A binder for this site on the DUF1311 domain-containing protein from Undibacterium faces a mixed chemical problem. The target's helices set hydrophobic side chains among amides and charged groups, and covering the former means taking water away from some of the latter. All structures and binding effects described here come from computation, not experiment.

The target's sequence is: MKKSLLFKYLATGIFALSASMSWAAQSAAVCTNTKDNAELMECLNEQINLRAAKLRKYLAAARKLEKMAGGTDKELVETQKIWTKYSDQHCEYVFRREPGTSRYRYSAECQIRMLDDRIYEIWVDYLAYYDERNPLLPNPKK

The starting design, a 90-residue minibinder, is: DDDEKKKEQFKELLKAMEIILKAADSFNIFQRNFYEYMKDNPDEFTVEDAKRLLKSALKNLEEYSDDDDDVSELSDFVKKVLKDSDDDDD

In silico complex, binder last:
């Protein structure tokens, strides 16, 4: 009976700690240490711009590979135009549907998610299969 | 006097931002939203904050300057506004 009660308390404590750690690790929000709204807006702009630049870099590499061996990058370019319109329209609606100043954070986080996911899609579908031991660009999720 | 001069610099930077962001709106909606926030809350920002946002928008616009004379002219306009603002700072 004593061993059973001890295991119950240890298991409960471990479970509670695991739940707390899972919550804290579920997402690391960007720009959480800003002092005011001006600093928040600058931080969010920088985070979006960093990811936009990374996407341009990954797209450039993918377009180069698509043009090799007599190929073309036309379909990649066209899908990127469609993605851009979708991403903009979606995150603009996320902004408009939110009241108050939280709309800036929520819309920026929407754009960050869309950019991170798109960078990964480009890498998976265009760059990873070329040479996984020596890819032209690293897996963006690492 | 100095305060009045900085208010005029800030207004000119906002005018330039409005022009460039209309042309680049489909590329970075957060910069448009940031511009609108800055316009509605001018006391929260400095001339340097406005310059920084305008420089950020210019960098995005220049991704298209090779293929479009209108984009190149707009980029030159923004660069002149930034140069004039820097000259006003002494």
């Amino acid at each position: 009976m004593k061993k059973s009660l001890l295991f119950k308390y240890l298991a409960t404590g471990i479970f509670a700690l695991s739940a707390s750690m899972s919550w804290a690790a579920q997402s690391a929000a960007v720009c959480t240490n800003t002092k005011d709204n001006a600093e928040l807006m600058e931080c969010l702009n920088e985070q979006i711009n960093l990811r936009a630049a990374k996407l341009r870099k990954y797209l450039a590499a993918a377009r180069k590979l698509e043009k090799m061996a007599g190929g073309t990058d036309k379909e990649l370019v066209e899908t990127q135009k469609i993605w851009t319109k979708y991403s903009d329209q979606h995150c603009e609606y996320v902004f408009r549907r939110e009241p108050g100043t939280s709309r800036y954070r929520y819309s920026a986080e929407c754009q960050i998610r869309m950019l991170d996911d798109r960078i990964y899609e480009i890498w998976v579908d265009y760059l990873a299969y070329y040479d996984e031991r020596n890819p032209l660009l690293p897996n963006p999720k690492k | 006097d100095d305060d009045e001069k900085k208010k005029e610099q800030f207004k000119e930077l906002l005018k330039a931002m409005e022009i460039i962001l209309k042309a680049a709106d489909s590329f970075n909606i957060f910069q448009r939203n940031f511009y609108e926030y800055m316009k509605d809350n001018p006391d929260e920002f400095t001339v340097e904050d406005a310059k920084r946002l305008l420089k950020s928008a210019l960098k995005n616009l220049e991704e298209y300057s090779d293929d479009d004379d209108d984009v190149s002219e707009l980029s030159d306009f923004v660069k002149k506004v930034l140069k004039d603002s820097d000259d006003d700072d002494d």

The binder meets the target mainly through its second and third helices. Each round makes one mutation in the working design, meaning the best design so far, and is judged against it.

Round 1 makes F30Y, and this form is predicted to perform far worse against the target than the working design. F30, on binder helix 2, nestles among target M41, L44, N45, I48 and A108, with a backbone hydrogen bond to Q111. Tyrosine lies instead against target I48, A52 and L115 as the binder shifts. Binder Q31 and D40 gain hydrogen bonds, but I29 and N33 lose some packing. The added hydroxyl seems hard to accommodate in this largely nonpolar pocket, and F30 stays.

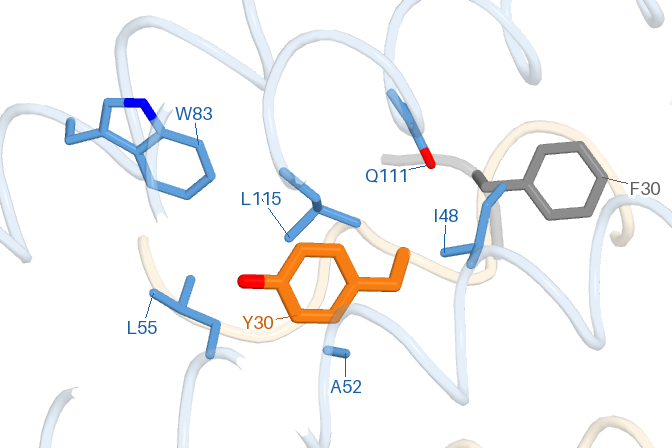
F30Y is shown with the old binder laid onto the new pose, the old side chain gray, the new one orange, and target I48, A52, L55, W83, Q111 and L115 blue. Here and below, any dashes link polar atoms that lie close in one sampled model; the text goes by what most predictions agree on, which may be fewer bonds.

In round 2, S56K is predicted to be detrimental to binding. The serine, on binder helix 3, hydrogen bonds to target N45 and N49. Lysine trades these bonds for salt bridges with target E42 and E46, while binder E63 loses its packing against target R56. Exposed charges are already well solvated, so pairing them may not repay the losses. The serine is kept.

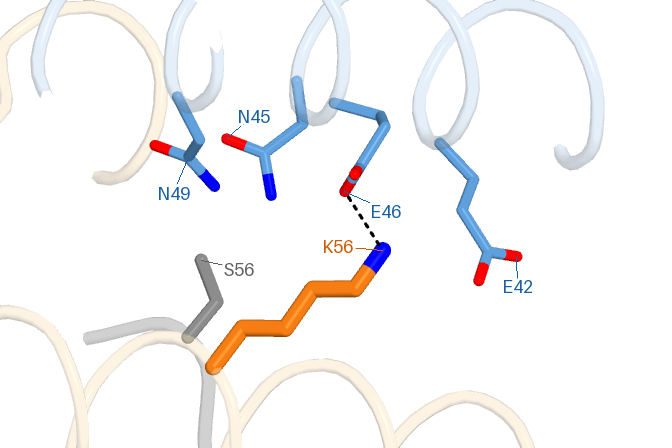
S56K is shown with target E42, N45, E46 and N49.

What F27I does in round 3, basically, is leave predicted binding about as it was. This binder loop residue only grazes target D88, and isoleucine makes no lasting contact. Little is lost or gained, and the mutation is not adopted.

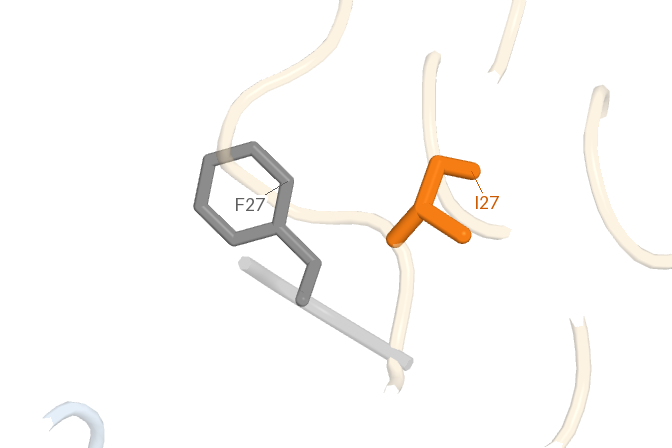
F27I is shown with no target residue near enough to draw.

According to the structural model, F27E in round 4 leaves binding essentially unaffected. Glutamate just brushes target T84 and D88, perhaps too loosely for repulsion from the aspartate to matter. The binder keeps F27.

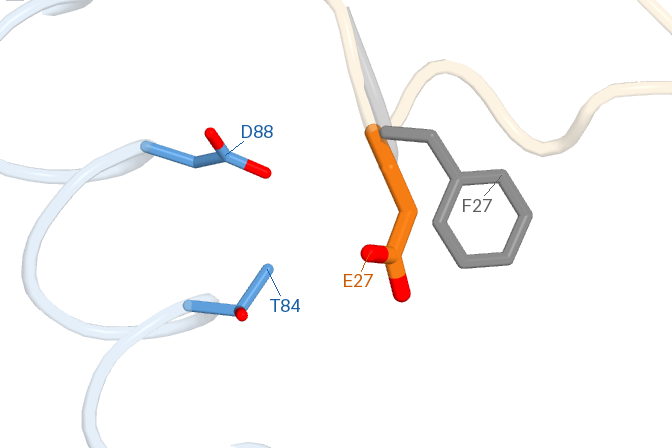
F27E is shown beside target T84 and D88.

Round 5 brings F30N, a form predicted to perform far worse than the working design. Of the target pocket around the phenylalanine, asparagine retains only I48, and the backbone bond to Q111 disappears. A small polar amide probably cannot replace the ring's buried surface, so F30 remains.

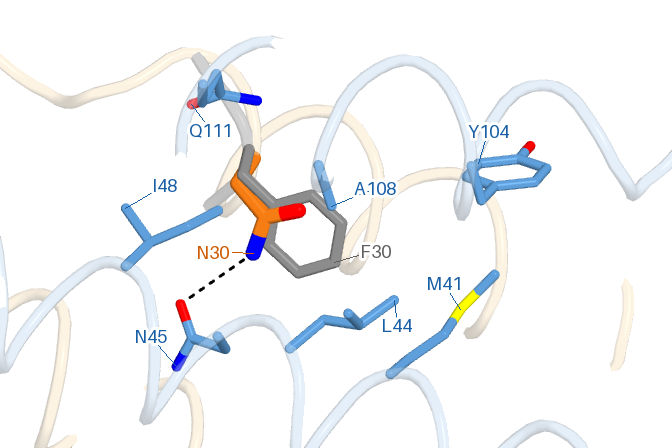
F30N is shown among target M41, L44, N45, I48, Y104, A108 and Q111.

For modelled binding, L53F in round 6 is roughly neutral. Either side chain at this helix 3 position only skims target N45, so the ring apparently finds little to cover. Binder Q31 gains a hydrogen bond to target N49 without evident benefit, and the leucine stays.

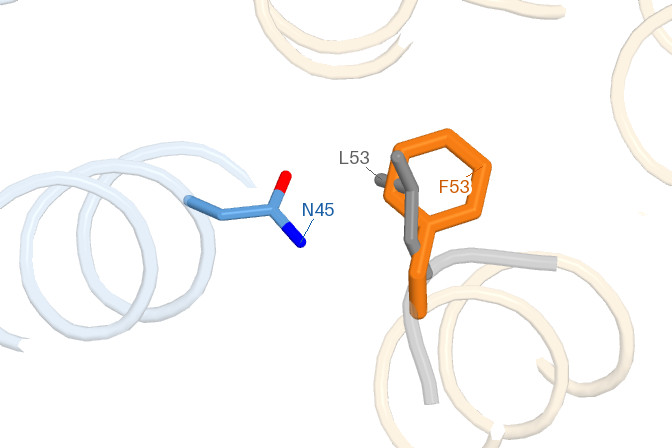
L53F is shown next to target N45.

What Y37R does in round 7 is sharply reduce predicted binding. Y37, on binder helix 2, rests against target N37, M41 and Y104 and hydrogen bonds to N37. With arginine, the binder cannot be placed reliably, so its new contacts are unknown. A flexible, charged chain is plausibly a poor substitute for the flat ring, and it is dropped.

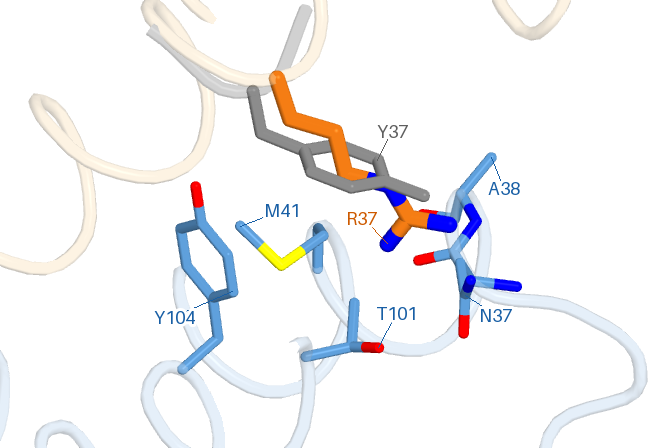
The Y37R variant is laid onto the earlier design's pose, with target N37, A38, M41, T101 and Y104.

According to the model, Y37T in round 8 greatly decreases binding. Again no trustworthy arrangement emerges. Threonine has a hydroxyl, but is probably too short to carry it to target N37 or to cover M41 and Y104. The tyrosine stays.

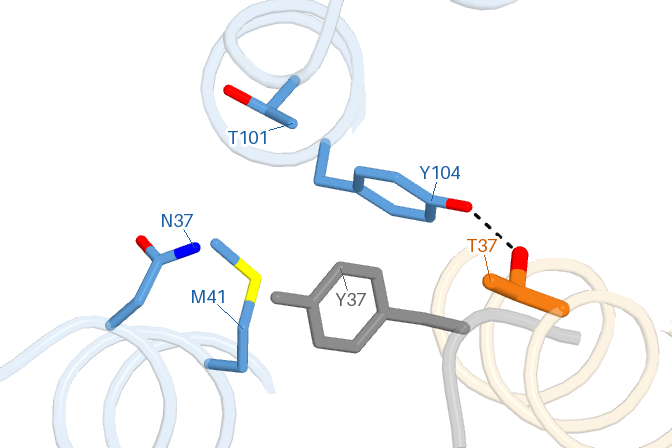
Y37T is shown with target N37, M41, T101 and Y104.

In round 9, the Y37W form is expected to perform far worse than the working design. Its placement is also uncertain, which suggests that aromatic character alone is insufficient. Tryptophan is bulkier than tyrosine and holds its hydrogen bond donor elsewhere. It is set aside.

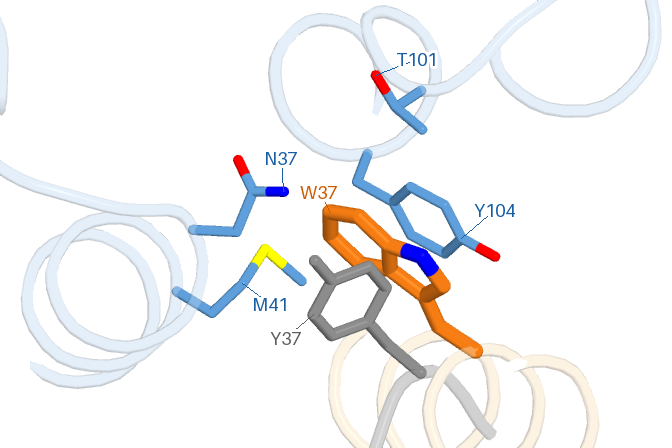
Y37W appears beside target N37, M41, T101 and Y104.

For predicted binding, Y37V in round 10 is strongly detrimental. The model offers no dependable complex, and valine has neither ring nor hydroxyl. Taken together, these substitutions suggest that the position needs tyrosine's particular shape and polar tip, so binder Y37 is retained.

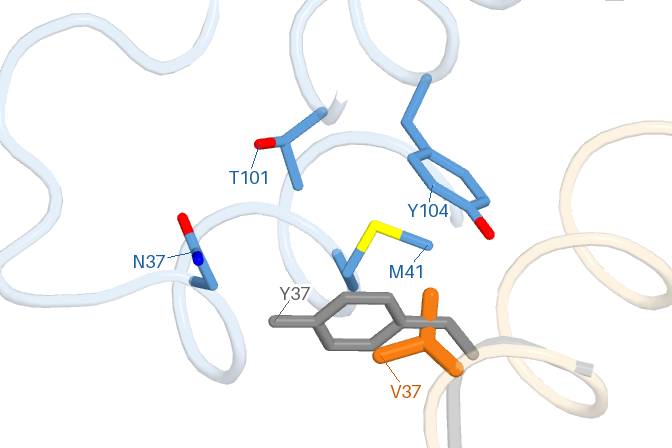
The Y37V variant is laid onto the earlier design's pose, with target N37, M41, T101 and Y104.

What F45I does in round 11 is cut predicted binding steeply. F45, in a binder loop, leans on target A38, and with isoleucine the binder's position becomes uncertain. That modest contact hardly explains so large a loss, though the ring might also support the binder's own fold. F45 is kept.

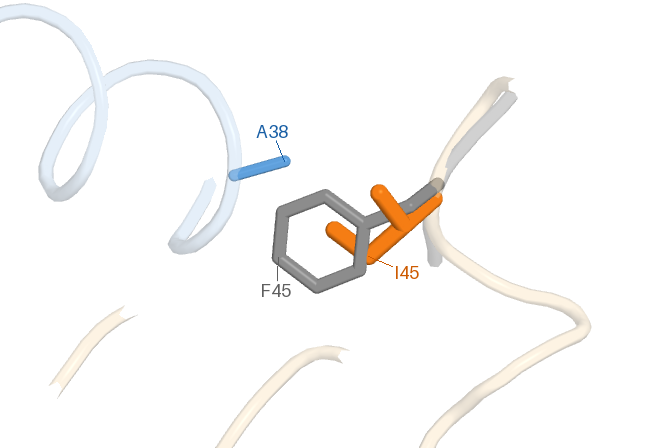
The F45I variant is laid onto the earlier design's pose, beside target A38.

According to the model, S26H in round 12 leaves binding much the same. The loop serine sits at the fringe of target T84 and D88, and histidine finds no consistent partner. Neither seems to contribute much, and the working design is unchanged.

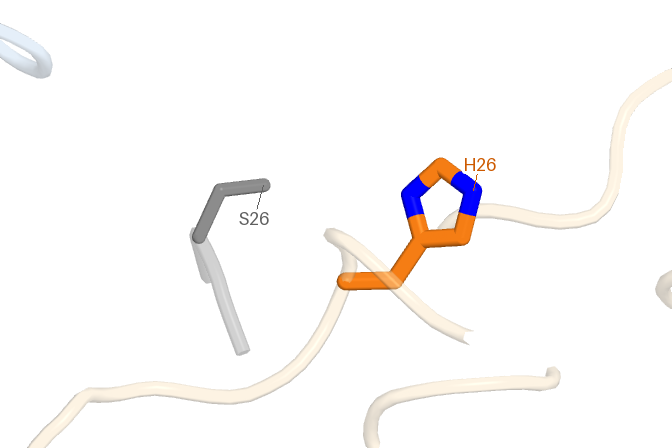
S26H is shown with the old binder laid onto the new pose and no target residue close enough to draw.

Round 13 makes F30L, which is predicted to perform far worse than the working design. Leucine gives up the ring's close packing and only grazes target I48, Q111 and L115. The binder shifts, its I29 leaving target C91 and Q111 and its N33 leaving F95, although its D40 gains a hydrogen bond to target Y104. Being hydrophobic is apparently not enough, and F30 stays.

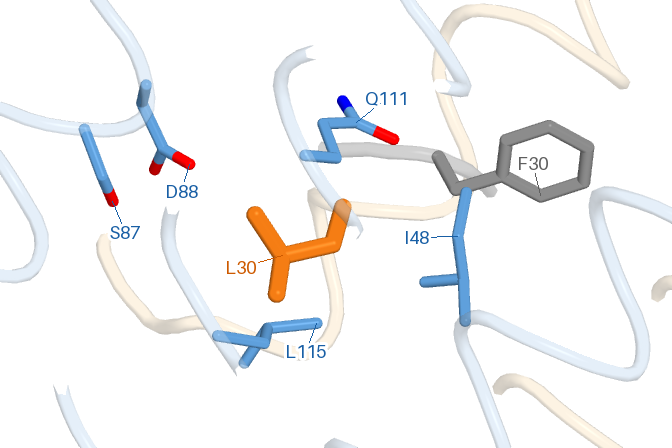
F30L is shown with the old binder laid onto the new pose, among target I48, S87, D88, Q111 and L115.

For computed binding, F30R in round 14 is highly detrimental. No reliable binding mode is found. Occupying the phenylalanine's pocket would presumably mean burying a charge near target L44 and I48, which is costly. The mutation is discarded.

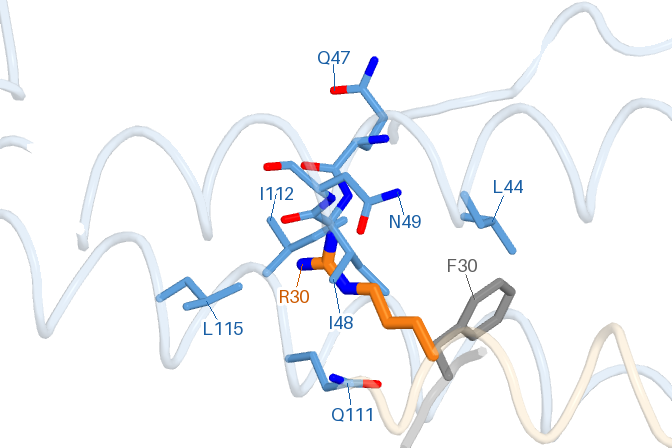
The F30R variant is laid onto the earlier design's pose, with target L44, Q47, I48, N49, Q111, I112 and L115.

What N33M does in round 15 is boost predicted binding. The asparagine, on binder helix 2, lies against target F95 and Y104. Methionine keeps those contacts and also reaches target E92 and S107. Its longer, flexible, nonpolar chain likely suits the aromatic surface better than an amide that prefers water. N33M joins the working design.

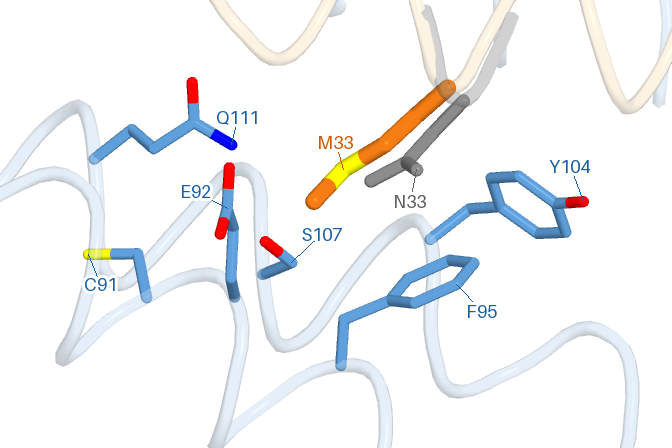
N33M is shown among target C91, E92, F95, Y104, S107 and Q111.

According to the model, F30M in round 16 greatly decreases binding. Methionine holds on to target M41 and I48 and the backbone bond to Q111, but loses L44, N45 and A108. New contacts from binder F27, N28 and I29 do not compensate. A slender chain seems unable to fill this pocket as the ring does, so F30 remains.

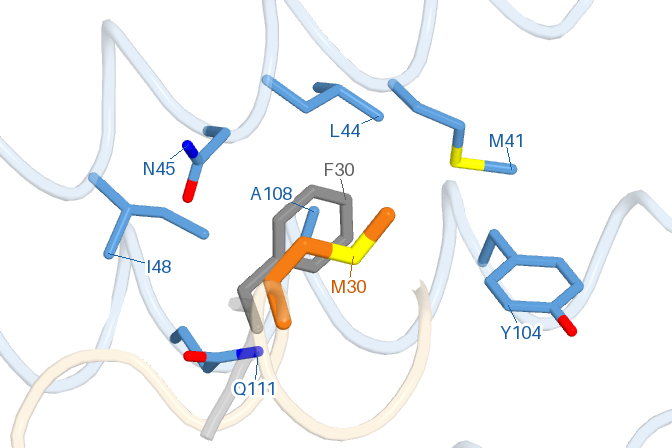
F30M is shown among target M41, L44, N45, I48, Y104, A108 and Q111.

In round 17, the E63N form is predicted to perform on a par with the working design. E63, on binder helix 3, lies along target R56 and forms a salt bridge with it. Asparagine keeps only the packing, suggesting that this particular charge pair adds little. The glutamate stays.

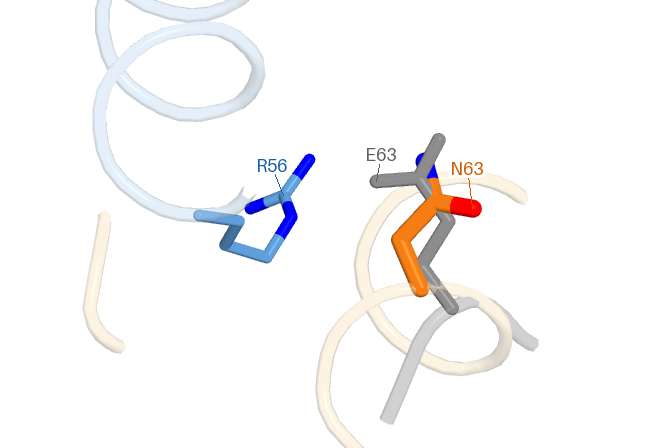
E63N is shown beside target R56.

Round 18 revisits F30Y, now alongside M33, and it is strongly detrimental to predicted binding. This time the ring keeps the phenylalanine's packing partners and gains a hydrogen bond to the backbone of target M41, while the bond to Q111 is lost. Such similar contacts do not readily explain the large drop, though stripping water from the hydroxyl may contribute. F30 is kept.

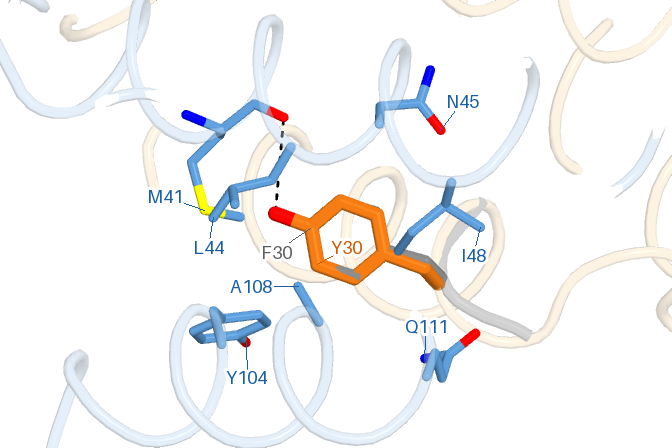
F30Y appears among target M41, L44, N45, I48, Y104, A108 and Q111.

What Y64D does in round 19 is strengthen predicted binding. The tyrosine, on binder helix 3, rests against target R56, and aspartate preserves that contact while adding a salt bridge. Binder F27 also settles against target A52, L55 and R56. The gain may come from the charge pair, the loop's new packing, or both. Y64D is carried forward.

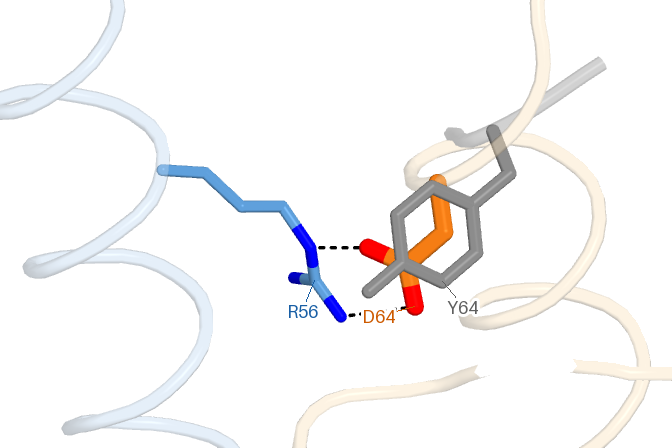
Y64D is shown beside target R56.

The best design overall combines N33M and Y64D. It is predicted to bind better than the starting design, and its interface is modelled with confidence.

Its sequence is: DDDEKKKEQFKELLKAMEIILKAADSFNIFQRMFYEYMKDNPDEFTVEDAKRLLKSALKNLEEDSDDDDDVSELSDFVKKVLKDSDDDDD

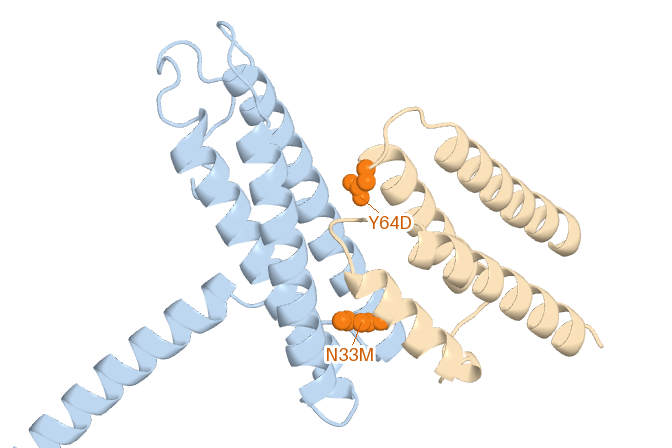
The whole final complex is shown with the target pale blue, the binder pale orange, and the N33M and Y64D side chains as orange spheres.

For this target, the predictions favor a binder anchored by specific aromatic side chains. Position 30 wants phenylalanine in the pocket lined by target M41, L44, I48 and A108, and position 37 wants tyrosine against target N37, M41 and Y104. Binder F45, over target A38, is also worth preserving, although only isoleucine is tested in its place. Methionine is preferred to asparagine at position 33, beside target F95 and Y104. Binder I29 and F34 extend the packed surface, but no round probes them.

Along helix 3, the predictions favor serine over lysine at position 56, near target N49, and aspartate over tyrosine at position 64, facing target R56. Binder positions 26, 27, 53 and 63 tolerate the mutations tried, though F27 may be less forgiving once it packs against the target in the presence of D64. The predictions argue against replacing the aromatic anchors, even with close chemical relatives, and against assuming that every new salt bridge will repay the contacts it displaces.